# Minibinder design against bacterial ribosomal protein uL6

The target was bacterial uL6, a protein of the large ribosomal subunit.

Target sequence: MSRIGKKPIEIPAGVKVTLDGNVCCVEGPKGKLEHAVHANTEVAVEANTITVSRKDESKLSRSVHGLTRTLVANMVDGVTKGFEKKLEIHGVGYRAAIKGKDLDLSLGFSHPVVVTPPEGIEFAMEGNTGIVVRGVDKQLVGQTAANIRKIRQPEPYKGKGIRYSGEKIIRKAGKTGKR

The design began as a 94-residue helical minibinder: DDEDMDDDEIIDDFIEAIQDNDEDAFYDPEAYVDRLKRIILKNISDPEDVIEVIEILIALLEYIGSEAAIELAELLREFLEEYAAEHHHHHHHH

The two are predicted to dock like this:
């Protein structure tokens, strides 16, 4: 993996990549994204590939080179496949529903919690307890999922709360300590 | 277990983790920064190299620009200020 070298980023059918000064714009079937490219890097678009090069071999330039390539690759994936993060609600009486575009949560507070999706984010339900966060922007999808999880983090005794799908919660024994 | 990480590996590993947004540490950024501090100090003994790595991490996090990345950058900047004050490093002033 690390020695194969970084390949140029392939531009899939239906994706348009343009450069406006230092701003890389990527548009595809699911939407469009922009990112201002770091001054120590240069992005080049050829027939069906994107290449990222760096200004020099300094530690900063090597670091931003790799990161810029990842950010651009994520934009291409986002506007074609999209990104999603899945959450699970655990606990008797805890539930979620989609109300319009909003996520309506009953999590044991004295009031329901309503989360409005940021622009570019869509909420969906998987079954009765699965929350799906979707969008073209990988960072925004991850951040939105993290913010939802923060509303009621899994508690260590019974595991009640919102967790990422497949997340393992190490539960503490109860007050008796015997288990 | 006993494999040391060089500066580039530390930087790449932590930025990749931030990019994936899979880590629980994002909802406890202070705990995440504490873990990062321990890894940096375990693997890098020269104070000037520690400062350089932290400065690069801050720059990369600000370049990502997400809410989580900016918060982590702010916490690392606090650490950097404390660390620099304790270790009397050489600065070239301009």
């Amino acid at each position: 993996m690390s020695r194969i070298g970084k390949k140029p980023i392939e531009i899939p059918a239906g994706v348009k990549v343009t450069l406006d000064g230092n701003v890389c714009c990527v548009e595809g079937p699911k939407g469009k994204l922009e990112h201002a490219v770091h001054a120590n890097t240069e992005v080049a678009v050829e027939a069906n590939t994107i290449t990222v090069s760096r200004k020099d071999e300094s530690k900063l330039s090597r670091s931003v080179h790799g990161l810029t390539r990842t950010l651009v690759a994520n934009m291409v994936d986002g506007v074609t496949k999209g990104f999603e993060k899945k959450l699970e609600i655990h606990g008797v009486g805890y539930r979620a529903a989609i109300k319009g575009k909003d996520l309506d949560l009953s999590l044991g507070f004295s009031h329901p919690v309503v989360v409005t999706p940021p622009e570019g984010i869509e909420f969906a339900m998987e079954g009765n307890t699965g929350i799906v966060v979707r969008g073209v922007d990988k960072q925004l999808v991850g951040q939105t999922a993290a913010n939802i999880r923060k509303i009621r983090q899994p508690e260590p005794y019974k595991g009640k709360g919102i967790r990422y799908s497949g997340e393992k919660i190490i539960r503490k024994a109860g007050k008796t300590g015997k288990r | 277990d006993d494999e040391d990480m060089d500066d580039d590996e530390i930087i790449d590993d932590f930025i990749e983790a931030i990019q994936d947004n899979d880590e629980d540490a994002f909802y406890d950024p202070e705990a995440y920064v504490d873990r990062l501090k321990r890894i940096i100090l375990k693997n890098i003994s020269d104070p000037e190299d520690v400062i350089e790595v932290i400065e690069i991490l801050i720059a990369l996090l600000e370049y990502i620009g997400s809410e989580a990345a900016i918060e982590l950058a702010e916490l690392l900047r606090e650490f950097l200020e404390e660390y620099a004050a304790e270790h009397h490093h050489h600065h070239h002033h301009h």

The site centred on the target helix running through Lys59, Ser63, Leu67 and Thr70, flanked by His35 and His38 and by a second helix bearing Gln139, Gln143 and Arg149. All structures and binding effects described here were computed, not measured. Each mutant was built on the current lead and compared with it, beginning with the starting design.

1. There was reason to expect that D24Q/E52F would make binding neither stronger nor weaker. On binder helix 4, Phe52 still lay against target Lys59 but could not form the salt bridge that Glu52 had made, while Gln24 found no lasting partner. New contacts elsewhere, including binder Asp12 with target Ser2, may have compensated. The starting design remained the current lead.

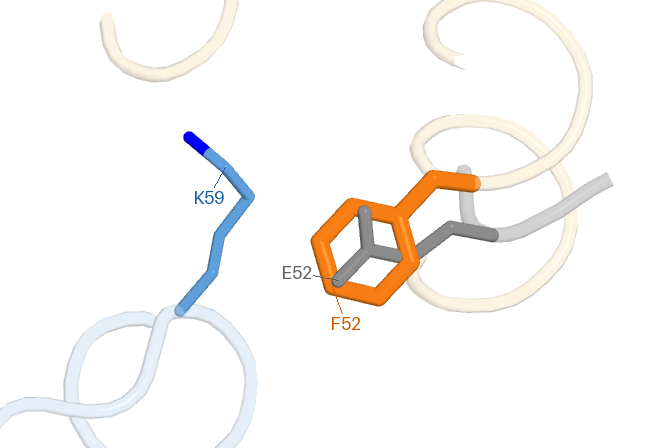
E52F beside target Lys59, with the old side chain in gray, the new one in orange and target residues in blue. These views use one predicted model apiece and draw its polar contacts as dashes; the text goes by what most predictions agree on, which may be fewer bonds.

2. The predicted outcome of L60Y/Y63F was a large loss of binding. On binder helix 4, Leu60 had rested on target Ser63, Val64 and Leu67, and Tyr63 had sat among target His35, Val37, Leu67 and Leu71, hydrogen bonding to Thr68 and the His38 backbone. The mutant could not be placed reliably, so crowding at 60 and the missing hydroxyl at 63 were only possible explanations.

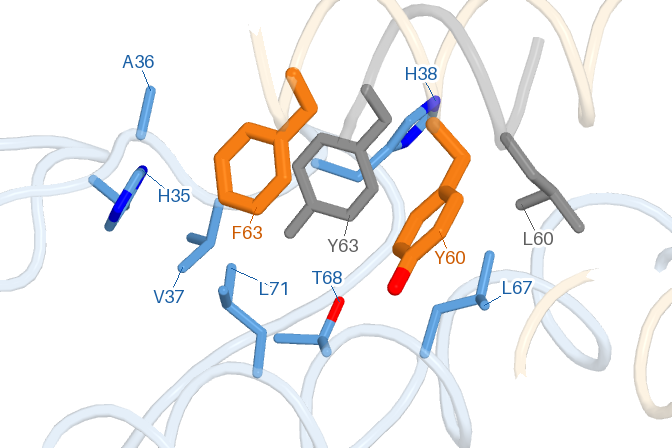
L60Y/Y63F with target His35, His38, Leu67, Thr68 and Leu71.

3. For L60K/Y63F, the modelled strength of binding shrank sharply, again with no dependable binding arrangement. Lysine would bring a charge to the largely nonpolar patch beneath binder Leu60, but the shared Y63F change left the cause unresolved.

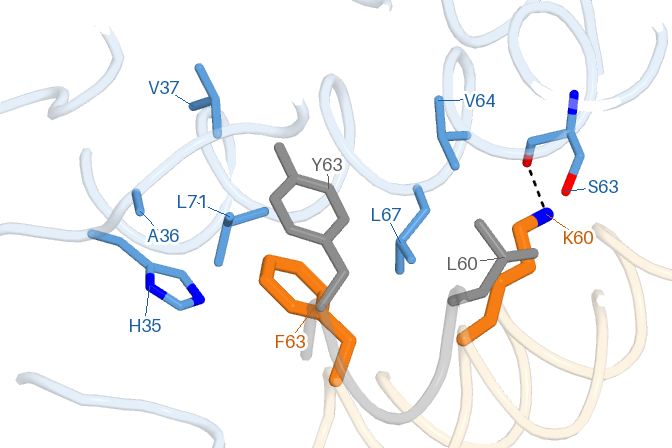
L60K/Y63F with target His35, Val37, Ser63, Val64 and Leu67.

4. With I11T/I56D, predicted affinity fell far below that of the current lead. Binder Ile11, on helix 1, and Ile56, on helix 4, had both leaned on target Lys59, with Ile56 also reaching target Leu60. Thr11 merely grazed target Ser63, Asp56 hardly met Lys59, and binder Glu52 lost its packing there. The hydrocarbon stem of this lysine seemed to need nonpolar cover that a nearby negative charge could not replace.

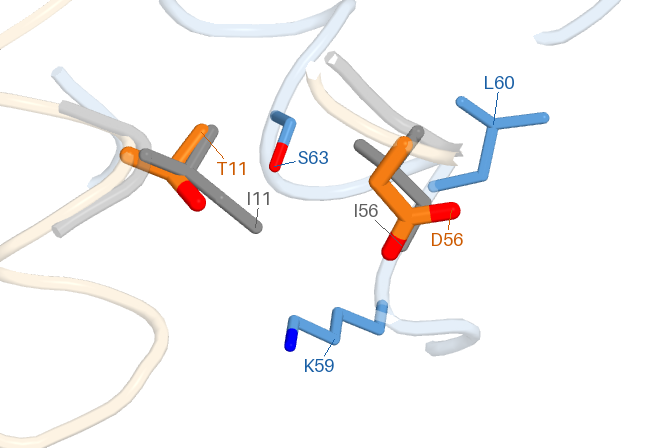
I11T/I56D with target Lys59, Leu60 and Ser63.

5. Y27D/L60Y was predicted to be strongly destabilizing for binding. Tyr27, on binder helix 2, had hydrogen bonded to target Arg149 and rested against it and Gln153. No trustworthy complex emerged to show whether aspartate could pair with that arginine. A second failure involving L60Y, now with binder Tyr63 intact, cast suspicion on position 60.

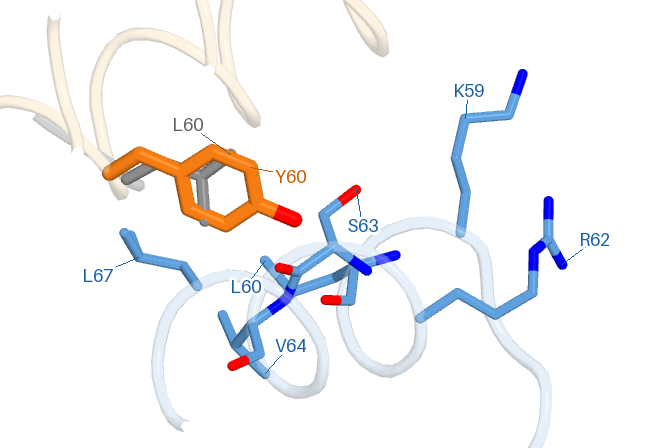
L60Y laid onto the earlier design's pose, near target Ser63, Val64 and Leu67.

6. I11V/N21D was expected to weaken binding. Asn21, in a binder loop, had hydrogen bonded to target Gln139 and the Lys138 backbone, whereas Asp21 only brushed Lys85, Lys138 and Gly142. Aspartate lacks the amide hydrogen that a backbone carbonyl accepts, which may have mattered. The shorter Val11 also lost contact with target Lys59, so either change could have contributed.

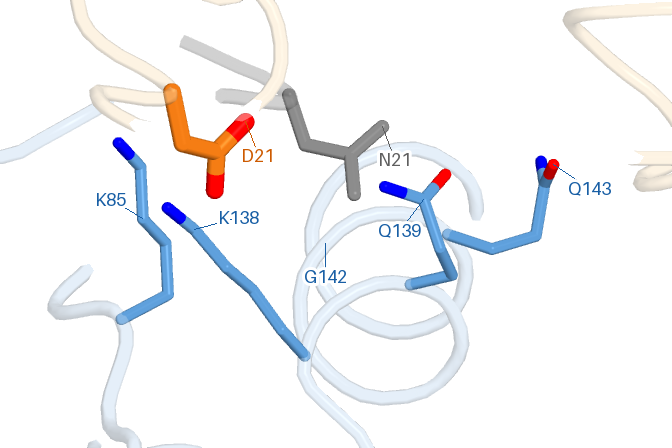
N21D with target Lys85, Lys138, Gln139 and Gly142.

7. The computed result of E52D/L60H was a severe loss of binding, with no credible docked structure. Aspartate shortened the binder side chain that had paired with target Lys59, and histidine put a polar ring where leucine had met target Val64 and Leu67. Since trial 1 had tolerated losing that salt bridge, L60H was the likelier cause.

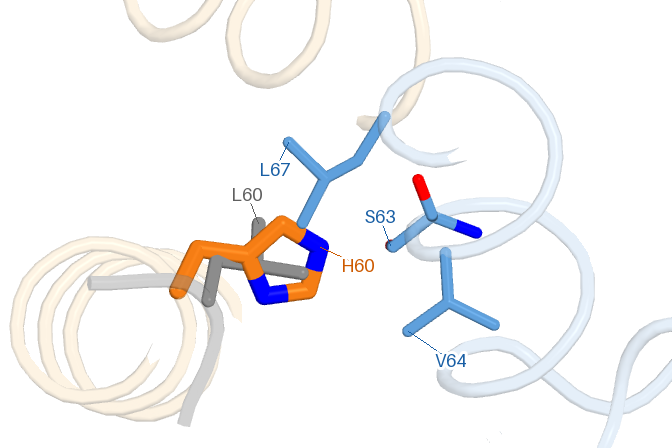
L60H with target Ser63, Val64 and Leu67.

8. For I15F/E67G, predicted binding strength declined. On binder helix 1, Phe15 kept the contact with target Leu67 and added Thr70, but binder Ile11 came away from target Lys59. On helix 5, Gly67 exchanged side-chain packing on target Gln143 for a backbone hydrogen bond. The ring may have displaced helix 1, or glycine may have loosened helix 5.

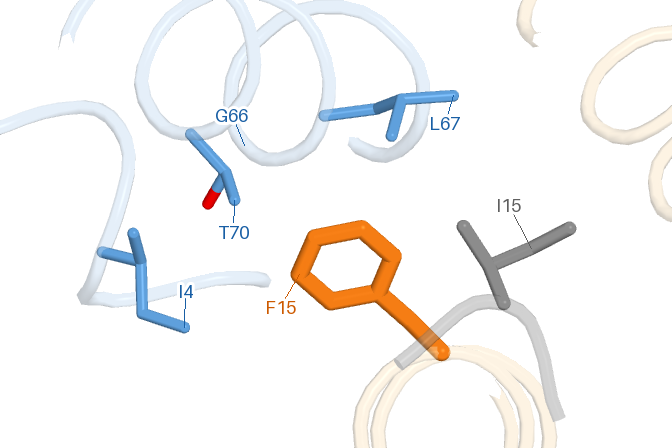
I15F with target Ile4, Gly66, Leu67 and Thr70.

9. Q19A/S66V raised the modelled affinity. On binder helix 1, Ala19 still touched target Thr70, and its backbone now hydrogen bonded to Asn74 and Gln139. Binder Asp8 and Ile11 also gained contacts with target Met1 and Ser63, respectively. Val66, in a binder loop, stayed peripheral, like the serine before it. The smaller residue at 19 plausibly let the helix settle closer, although neither change was tested alone. This mutant became the current lead.

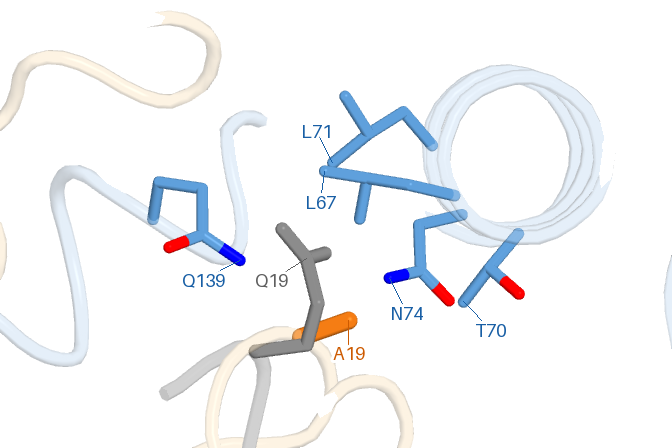
Q19A with target Thr70, Asn74 and Gln139.

10. F26Y/I64V was computed to be neutral for binding. On binder helix 2, Tyr26 hydrogen bonded to target Gln139 and lay against Gly142, where phenylalanine had made no persistent contact. The shorter Val64 kept target Leu67 but lost Gln139. Gain and loss may have cancelled, and neither change was kept.

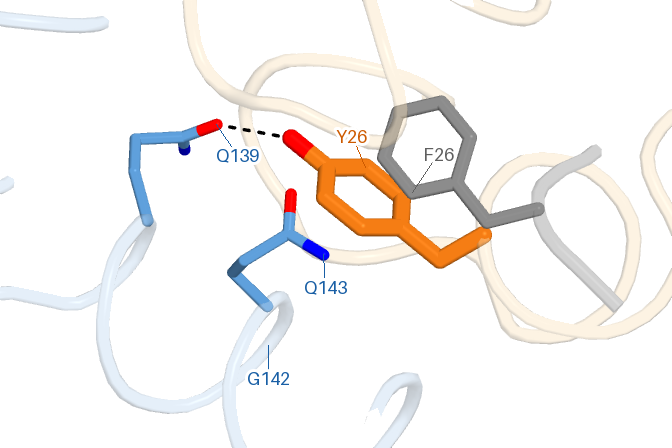
F26Y with target Gln139, Gly142 and Gln143.

11. There was reason to expect stronger binding from D24E/Y27G. In the current lead, binder Tyr27 had lain against target Arg149, Tyr164 and Glu167. Gly27 gave up that packing and hydrogen bonded to Arg149 through its backbone, while position 24 stayed clear of the target. Binder Ile15 gained contact with target Ser63, and binder Asn21 gained a bond to target Gln139 while losing one to Lys85. Removing the ring may have allowed a better overall fit. Both changes were carried forward in the new current lead.

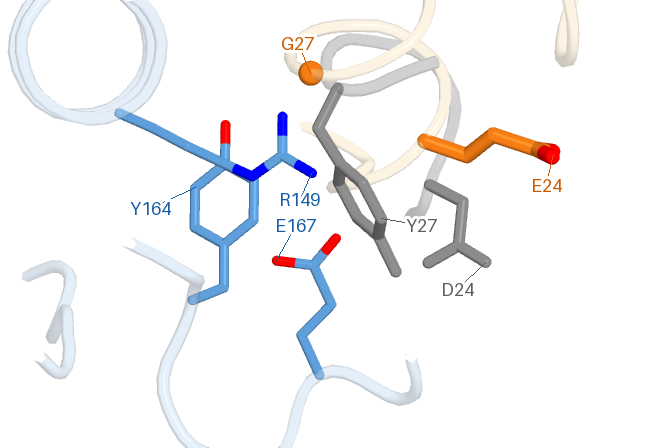
D24E/Y27G with target Arg149, Tyr164 and Glu167.

12. The predicted effect of N21G/Y63W was a major loss of binding. The binder shifted, and Trp63 left the groove around target His35 and Leu67 for a patch around Phe83, Lys85 and Val141. Gly21 retained none of the asparagine's contacts, and binder Ala19 lost target Thr70 and Asn74. An oversized ring, the missing loop anchor or both could have caused the move.

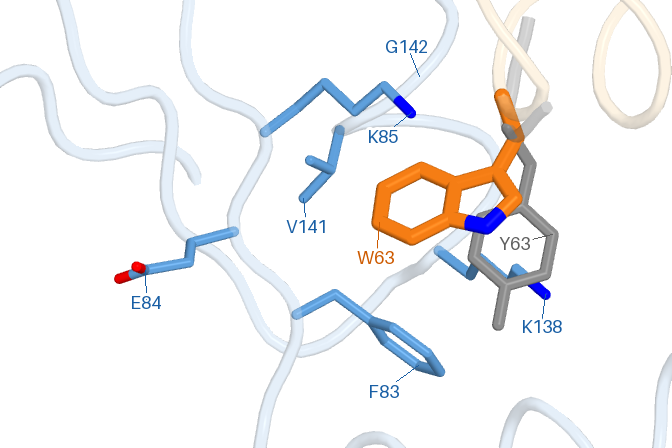
Y63W, with the old binder laid onto the new pose, near target Phe83, Lys85, Lys138 and Val141.

13. For G27W/Y63G, the computed strength of binding dropped. Binder Trp27 packed against target Arg149 and Tyr164 but lost the backbone bond, and Gly63 kept only a faint touch on target His35. A new salt bridge from binder Asp12 to target Arg3 did not rescue the mutant. Both the emptied groove and renewed bulk at 27 were plausible costs.

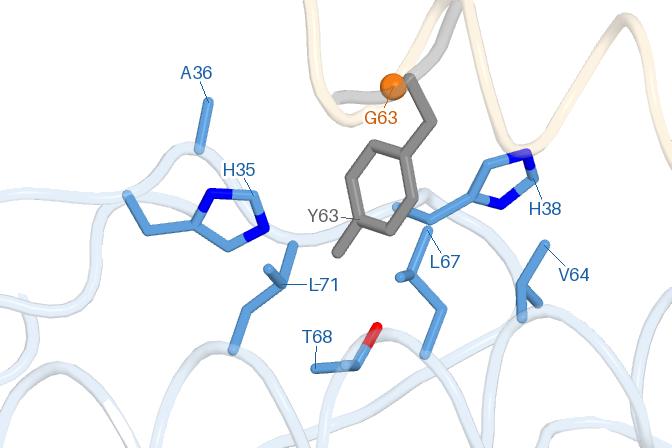
Y63G with target His35, His38, Leu67, Thr68 and Leu71.

14. D6S/Y63E left predicted affinity about level with the current lead. Binder position 6 had no regular target contact before or after. Glu63 lost the tyrosine's hydrogen bonds but still packed against target His35, His38 and Leu67. The aromatic ring therefore appeared dispensable, perhaps because glutamate partly filled the groove and suited the histidines. The mutant was not adopted.

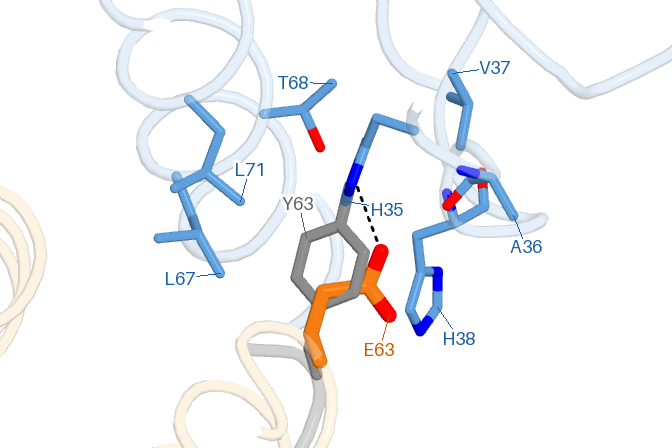
Y63E with target His35, His38, Leu67 and Thr68.

15. N21R/L60Y was modelled as heavily destabilizing for binding, and its position on the target remained uncertain. Arginine would replace the binder's compact loop amide with a long cation near target Lys138. However, L60Y had accompanied similar failures before, so the cost of N21R itself was unknown.

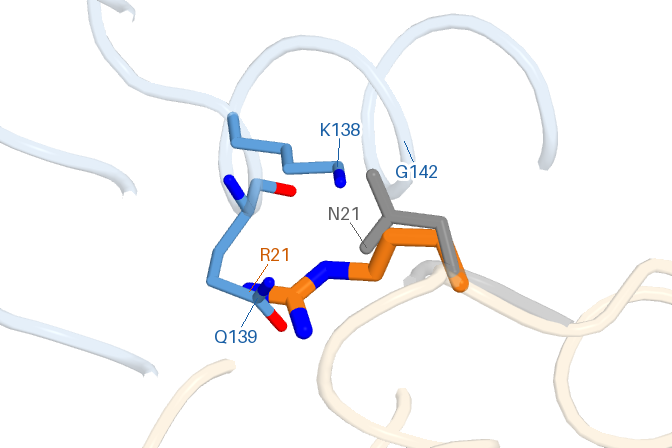
N21R laid onto the earlier design's pose, near target Lys138, Gln139 and Gly142.

16. A19F/E23F was expected to make binding much weaker. Binder Phe19 spread across target Leu67, Thr70, Leu71 and Gln139, but the backbone bond to Asn74 disappeared. On helix 2, Phe23 lost the glutamate's salt bridge to target Lys85 and lay against Lys138, Gln139 and Gly142. Binder Asp20 and Asn21 both lost their bonds to target Lys138. The added bulk seemed to disrupt a polar network worth more than the new packing.

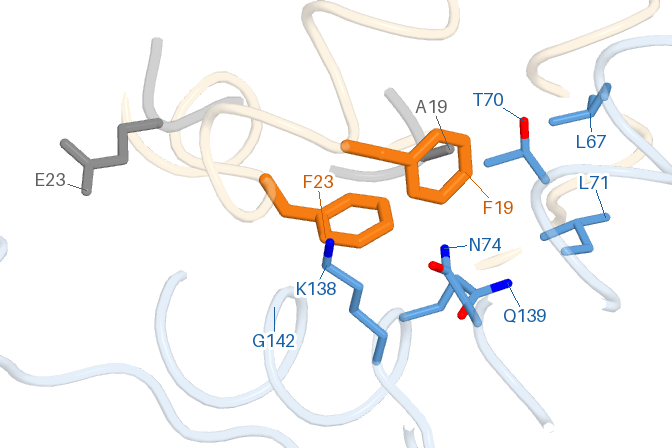
A19F/E23F with target Leu67, Thr70, Asn74, Lys138 and Gln139.

17. The predicted outcome of D7I/A59V was no real change in binding. On binder helix 1, Ile7 stayed against target Lys59 without the aspartate's salt bridge. On helix 4, Val59 made firmer contact with target Leu60 than alanine had. Extra packing may have offset the lost charge pair, and the current lead was retained.

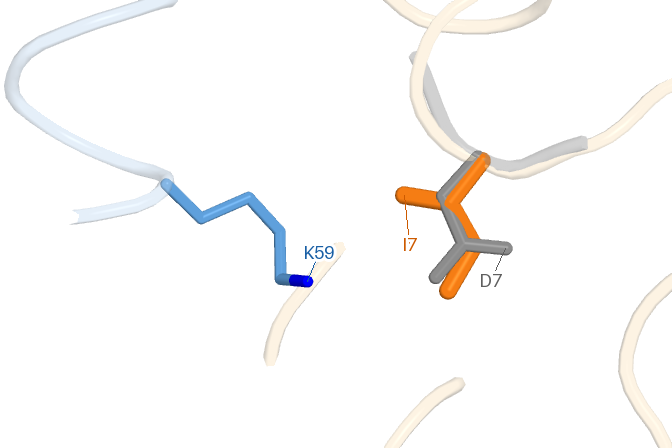
D7I beside target Lys59.

The best design overall came from trial 11 and carried Q19A/D24E/Y27G/S66V. Its predicted binding was far better than that of the starting design, and its interface was modelled with confidence.

Final sequence: DDEDMDDDEIIDDFIEAIADNDEEAFGDPEAYVDRLKRIILKNISDPEDVIEVIEILIALLEYIGVEAAIELAELLREFLEEYAAEHHHHHHHH

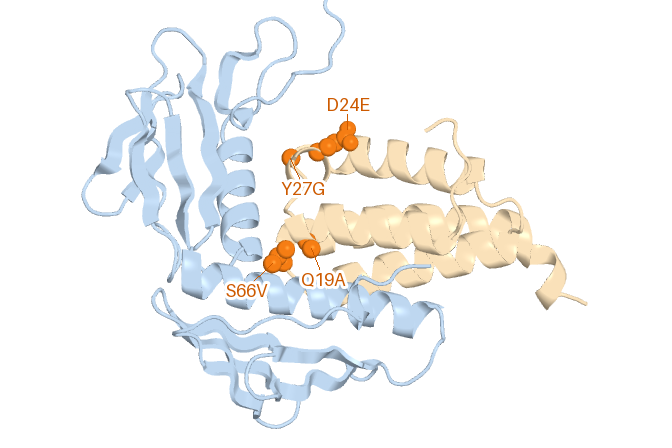
The final complex, with the target in pale blue, the binder in pale orange and side chains that differ from the start as orange spheres.

Because changes came in pairs, the role of each position remained an inference. The predictions favored a nonpolar core of binder Ile11, Ile15, Ile56 and Leu60 along the target helix from Lys59 to Leu67. Every mutant that replaced binder Leu60 with an aromatic or charged residue fared very badly. Binder position 63 suited tyrosine or glutamate near target His35 and His38, while mutants carrying glycine or tryptophan there lost ground.

The predictions also favored small residues at binder positions 19 and 27, where the backbone could reach target Asn74, Gln139 and Arg149. They supported keeping binder Asn21 for its bonds to target Lys138 and Gln139, with acidic Asp20 and Glu23 facing target Lys138 and Lys85. The salt bridge to target Lys59 from binder position 7 or 52 appeared expendable when a nonpolar side chain kept the contact. The changes they discouraged were smaller or polar residues in the core, loss of the amide at 21, and large rings at 19 and 23.